Fitting a minibinder to the terminase small subunit

This site on the terminase small subunit poses a problem of mixed chemistry. A helical face built from alanine, methionine and polar side chains lies beside a group of arginines, so a binder has to cover a nonpolar patch while also satisfying the charges around it. Our binder is a helical miniprotein of 69 residues. All structures and binding effects described here are computed, and none is measured.

Target sequence: MPYQNFLREGAGSMAKTASNHSKAHMDNMNKKAAAAHKKQTIERIKAFLKQSEEYFDVQDRLEQAYSEAGLANAMRWTVQRLQGDYDYNDGREAEVVEAQVEAFEAGDEEIDDPRCVMSYYVRLAYQRIQEQIDTSPIYQEKGMVTRGIFLNKQKRLGGYQDKQETRQDISVNVTFGDGVDASDFK

Starting binder: GLQEVLEPAAASALLLVRETGDRDIADHARAYLKVFAEEYPDQADFDPDEISDEALAAFVRGYARRHGL

This is the structural model for those sequences.
Amino acid sequence: MPYQNFLREGAGSMAKTASNHSKAHMDNMNKKAAAAHKKQTIERIKAFLKQSEEYFDVQDRLEQAYSEAGLANAMRWTVQRLQGDYDYNDGREAEVVEAQVEAFEAGDEEIDDPRCVMSYYVRLAYQRIQEQIDTSPIYQEKGMVTRGIFLNKQKRLGGYQDKQETRQDISVNVTFGDGVDASDFK
Amino acid sequence: GLQEVLEPAAASALLLVRETGDRDIADHARAYLKVFAEEYPDQADFDPDEISDEALAAFVRGYARRHGL
């Protein structure tokens, strides 16, 4: 799709440097930026795999519960970033996701959508947290039983659709998922 | 300086959201700034990694608002 040049109004239409010279130059810069972003994302996936496993190992040795916030803290991420990476694969077909994960695991540096791969591994990490809630004796203690029930109702940890049946809007989960603009917003 | 390159970085970020569906506008803008700093080191008196995600995202959102995007 052709790139629209939004840089001409009001700020002066004349480019003074090579970085602002033409549409062809800006298109080239945009391609380089896209490639750089993919490379950064691949590096972040590798960091996530290493650091999340370290987090789970530490929690296991200390016999402490896993948590969404604990995982995010171990990554030095906000919870919102972790959730955003989880949600990225919403609506994607498993076949598409698995092909990209296989390419990543084969060592291909030419991953078409590396955030798709990040989302896959983030979802596996959430599944591991969910498994602990479901099976660990940690959640047999009185206060933790209630917490385990509540956590199993959350979208990313139990998947039981808003069985809280309440006023939890899907607004957090209704994102601009397949639309990249706000035209799908109501 | 940084102020002059932030506008193209924001434009690039919005384009990449449309083309890829990846809505991480701060990461897109930062990637552009890193490419700029590599291509024009004499014009890059800033460190792309020292700018917070919140600042980049806020600038991109402001740019989109100002330009009806």

In the starting model, the binder's first helix meets target N30 and A34, and its second runs along target M29, K32, A33, A36 and H37. Binder aspartates 22, 24, 27 and 53 face the target's R44, R81 and R115. Each variant carries one swap in the binder and is compared with the incumbent, the best design so far.

The F36L variant comes out at parity in predicted affinity. In the second helix, the phenylalanine only grazes target M29, whereas the leucine packs against it in a shifted pose. Leucine is a reasonable partner for methionine, but the contact brings no clear benefit, and F36 stays.

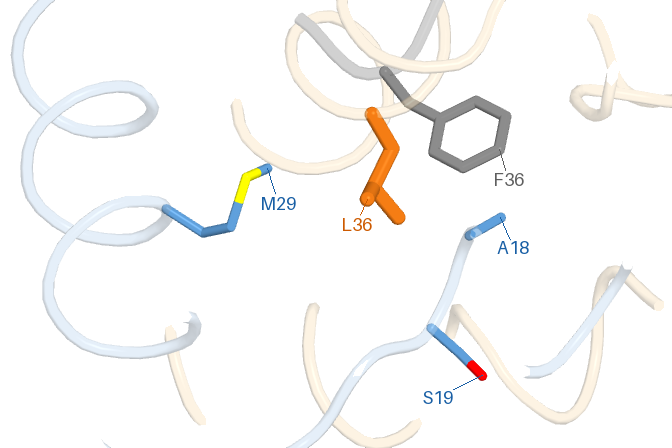
F36L near target A18, S19 and M29, with the old side chain gray, the new one orange and target residues blue, as in all close-ups. These views use one predicted model apiece and draw its polar contacts as dashes; the text counts only contacts that most of the models share.

The L15R variant is expected to keep its affinity. Arginine at this first-helix position preserves the leucine's packing on target N30 and adds a salt bridge to the target's own D27. The new pair may only repay the cost of stripping water from its charges, and the incumbent stands.

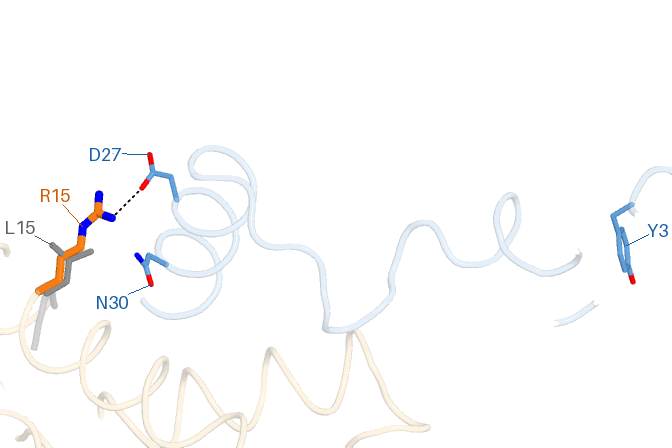
L15R with target Y3, D27 and N30.

The effect of D24S is a predicted improvement. This loop residue gives up a salt bridge to target R81 for a hydrogen bond to target R115, the pose moves, and binder D22 stops packing on R115. Binder D27 and D53 already pair with R81 in the starting model, so a neutral serine may relieve crowding among the carboxylates. This variant becomes the incumbent.

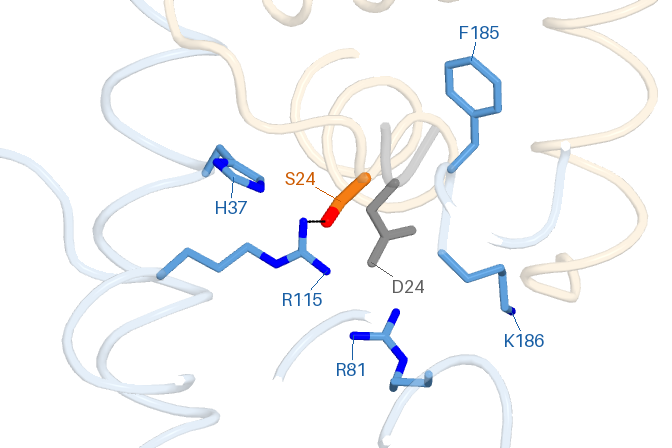
D24S with target H37, R81, R115, F185 and K186.

Modeling suggests that with E39L the binder loses a great deal of affinity. The glutamate, in the second helix, both lies against target K32 and forms a salt bridge with it. Leucine cannot answer that charge, which may be the trouble, though the variant has no reliable docked structure to inspect. E39 stays.

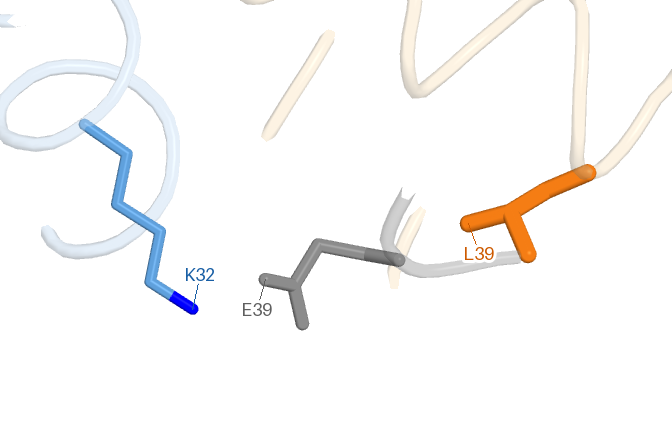
E39L beside target K32, with the variant laid onto the earlier design's pose.

I25L brings a large predicted loss. The incumbent's isoleucine, early in the second helix, rests on target F185, while the leucine variant cannot be placed with confidence. The two residues are isomers, so I suspect shape matters, either against F185 or within the binder's fold. We keep I25.

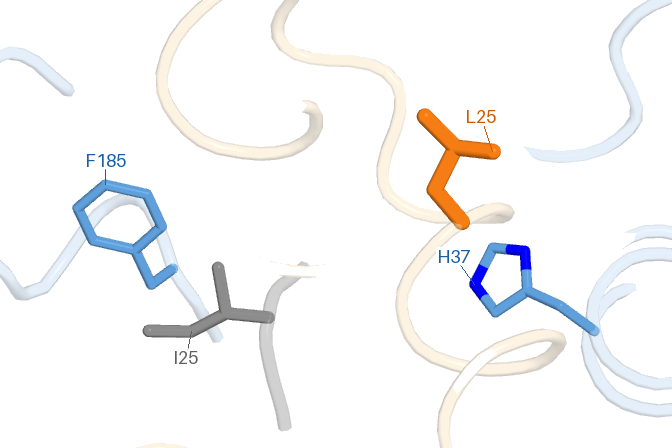
I25L near target H37 and F185, with the variant superimposed on the earlier design's pose.

The H28L variant loses affinity in the model. Both side chains pack on target H37 from the second helix, but the pose changes: binder D22 gains a hydrogen bond to H37, and binder L16 loses its packing on target A33. A flat, polar ring may suit this spot better than a branched hydrocarbon, and H28 remains.

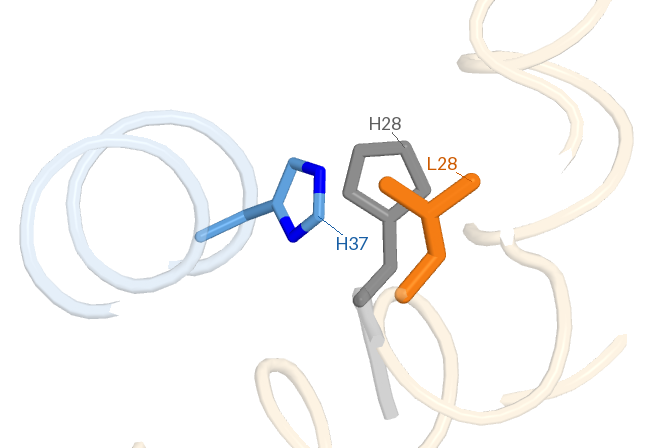
H28L beside target H37.

With R23N, predicted engagement of the target improves. The loop arginine lies against target F185, whereas the asparagine hydrogen-bonds to target R115 as the binder resettles. Replacing a positive charge with a neutral amide plausibly makes it easier to approach a target arginine. N23 joins S24 in the new incumbent.

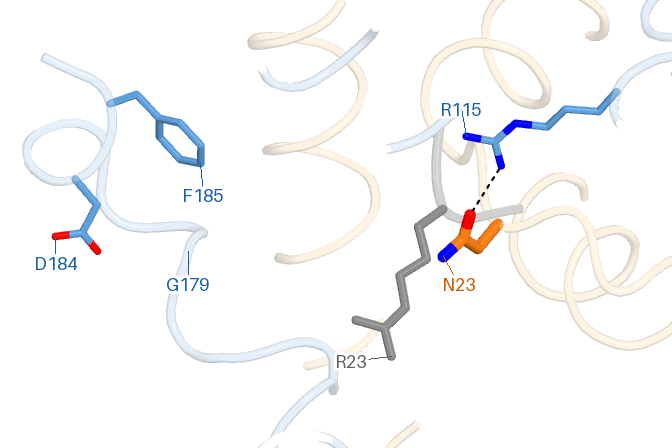
R23N with target R115, G179, D184 and F185.

Modeling suggests that the binder retains its affinity with A58D. Neither side chain holds a steady target contact from this third-helix position, so the added charge has no lasting partner across the interface. The swap is not carried forward.

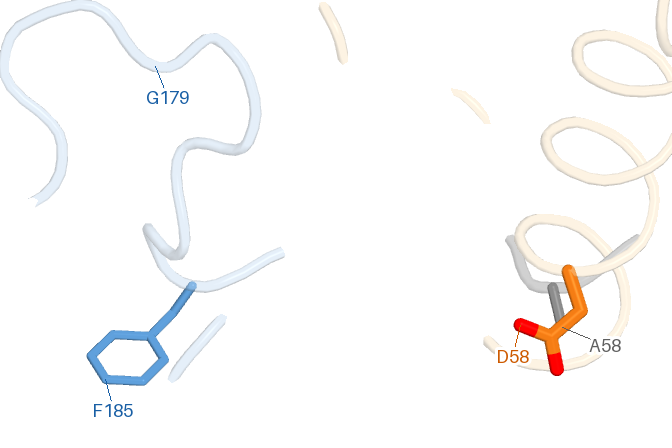
A58D with target G179 and F185.

L15Q gives predicted parity. The pose shifts, and glutamine only brushes target N30, where leucine packs against it. Taken with the arginine result, this suggests that position 15 tolerates polar side chains and that its packing counts for little. Leucine stays.

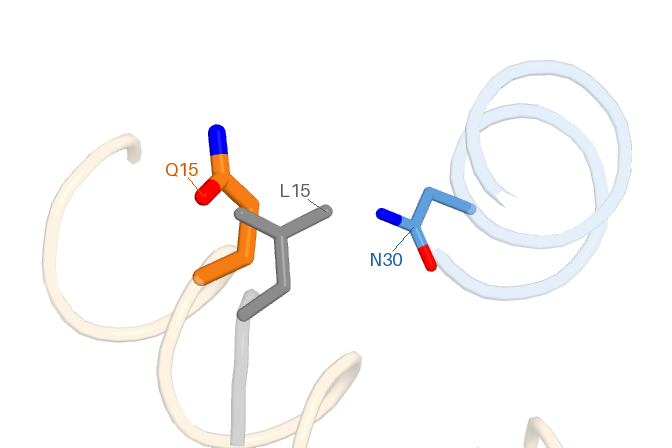
L15Q beside target N30.

The R61L variant keeps its modelled affinity. The pose moves, but neither residue engages the target consistently from the third helix. Removing this charge appears to matter little, and the incumbent is unchanged.

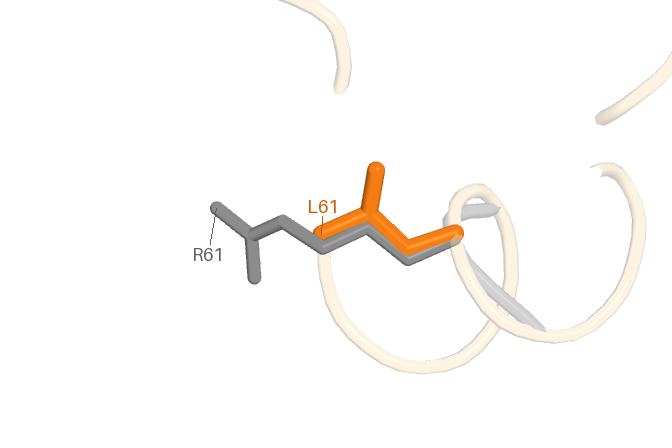
R61L with the old binder laid onto the new pose and no target residue close enough to draw.

Y63H leaves predicted binding comparable to the incumbent's. The smaller, more polar ring, like the tyrosine, finds no stable target partner from the third helix, although the pose does shift. Y63 is retained.

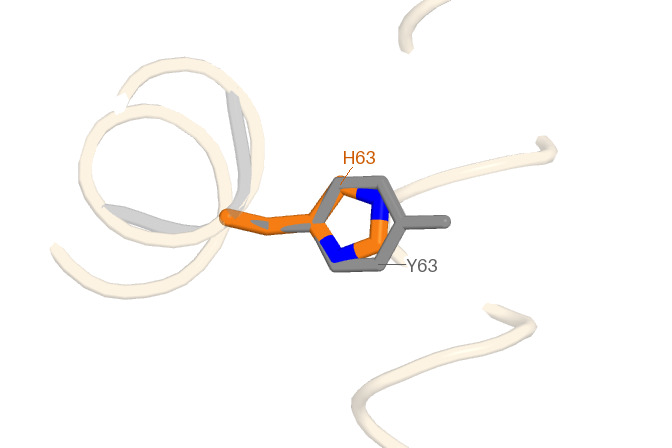
Y63H with the old binder superimposed on the new pose and no target residue near enough to show.

With L16I, the modelled binder loses affinity. Isoleucine packs on target A33 and A34 from the first helix just as leucine does, but the pose shifts and binder A31 loses its contact with target A36. Branching next to the backbone may change how the helix seats, with the cost showing up on the neighboring helix. The swap is dropped.

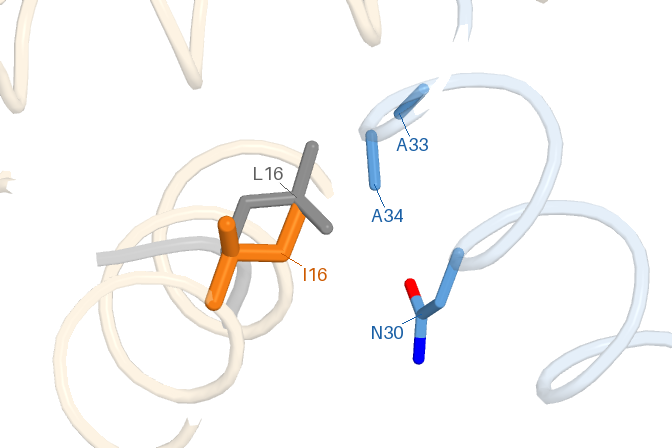
L16I with target N30, A33 and A34.

H67Y comes out level in predicted affinity. Near the end of the third helix, neither histidine nor the larger tyrosine keeps a hold on the target. The pose changes, but the incumbent does not.

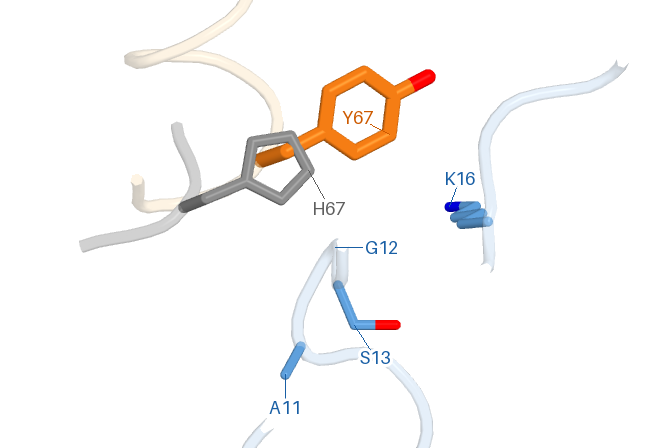
H67Y with target A11, G12, S13 and K16.

The R65E variant is also expected to keep its affinity. This reverses a charge on the third helix and shifts the pose, yet neither side chain makes a persistent target contact, which probably explains the indifference. R65 stays.

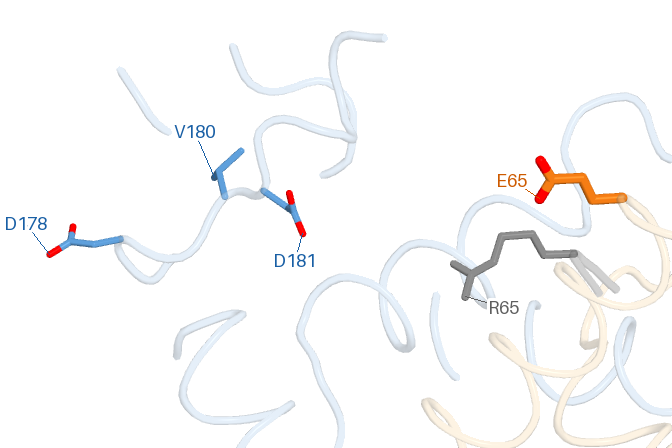
R65E with target D178, V180 and D181.

L16Y improves predicted binding over the incumbent. Where leucine covers target A33 and A34, tyrosine keeps A34 and reaches on to H37 and K38. In the adjusted pose, binder D27 gains packing on target H37, and binder H28 on target A33 and A34. The ring offers a broad surface to histidine and to the lysine's hydrocarbon stem, and it lacks isoleucine's branch beside the backbone, so it may let both helices seat more closely. Y16 is carried forward.

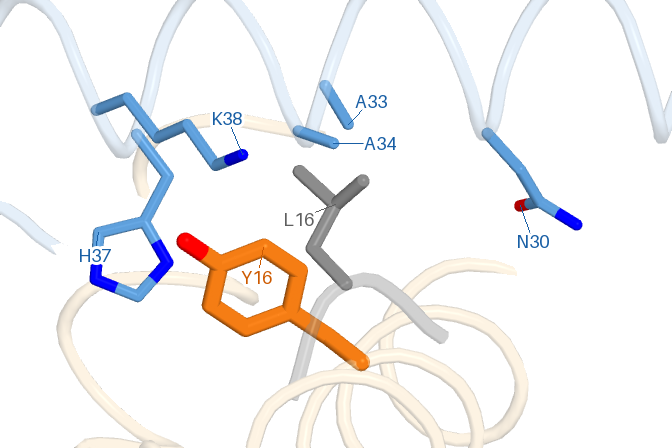
L16Y with target N30, A33, A34, H37 and K38.

Modeling suggests that affinity is retained with F59R. This is a drastic chemical change in the third helix, and the pose shifts, but neither residue has a steady contact with the target. We keep F59.

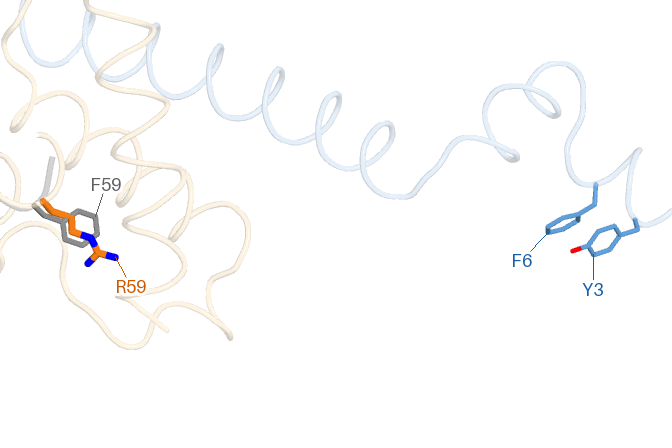
F59R with target Y3 and F6.

A31E produces a large predicted loss. The alanine sits in the second helix, directly against target A36 and H37, and the glutamate variant yields no trustworthy pose. Most likely there is too little room for a longer side chain, especially one whose charge would be buried. A31 stays.

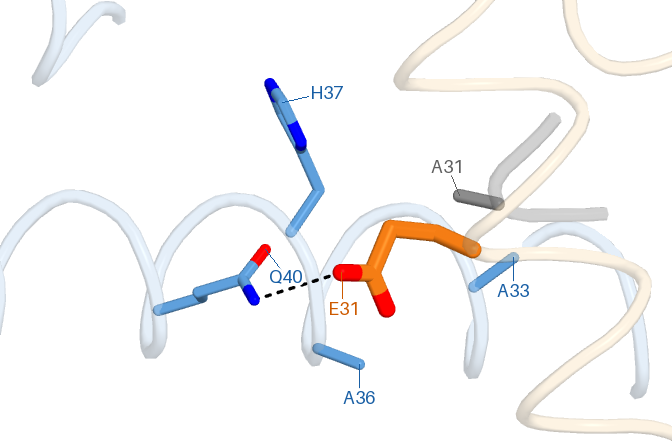
A31E near target A33, A36, H37 and Q40, with the variant laid onto the earlier design's pose.

The best design overall combines D24S, R23N and L16Y. Its predicted binding is far better than that of the starting binder, and its interface is modelled with confidence.

Final binder: GLQEVLEPAAASALLYVRETGDNSIADHARAYLKVFAEEYPDQADFDPDEISDEALAAFVRGYARRHGL

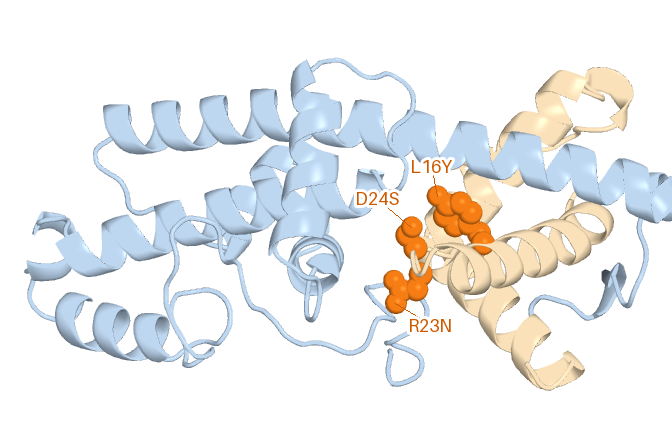
The whole final complex, with the target pale blue, the binder pale orange and the side chains that differ from the start as orange spheres.

What the predictions favor for this target is a close fit along its helical face, with polar partners on either side. On the binder, that means a small alanine at 31 against target A36 and H37, histidine at 28 to pack on and hydrogen-bond with H37, and tyrosine at 16 spanning A34, H37 and K38. Binder Y32 and V35 cover target M29, and binder S12 hydrogen-bonds to target N30, though none of these is varied here.

Among the charges, the models favor glutamate at binder position 39, opposite target K32. Binder D22 pairs with target R115, D27 with R44 and R81, and D53 with R81; these aspartates are likewise untested. At loop positions 23 and 24, small neutral polar residues are preferred to the original charged ones. In the final model, binder N23 hydrogen-bonds to target R115 and packs on V180, while binder S24 has switched its hydrogen bond to target H37.

The predictions argue against a long acidic side chain at 31, leucine at 25, 28 or 39, and isoleucine at 16. Position 25 deserves care even though its contact with target F185 is not evident in the final model. The swaps tried at 15, at 36 and at third-helix positions without steady target contacts leave predicted affinity about where it is, so a new salt bridge or packing contact is not in itself a reason to expect a gain.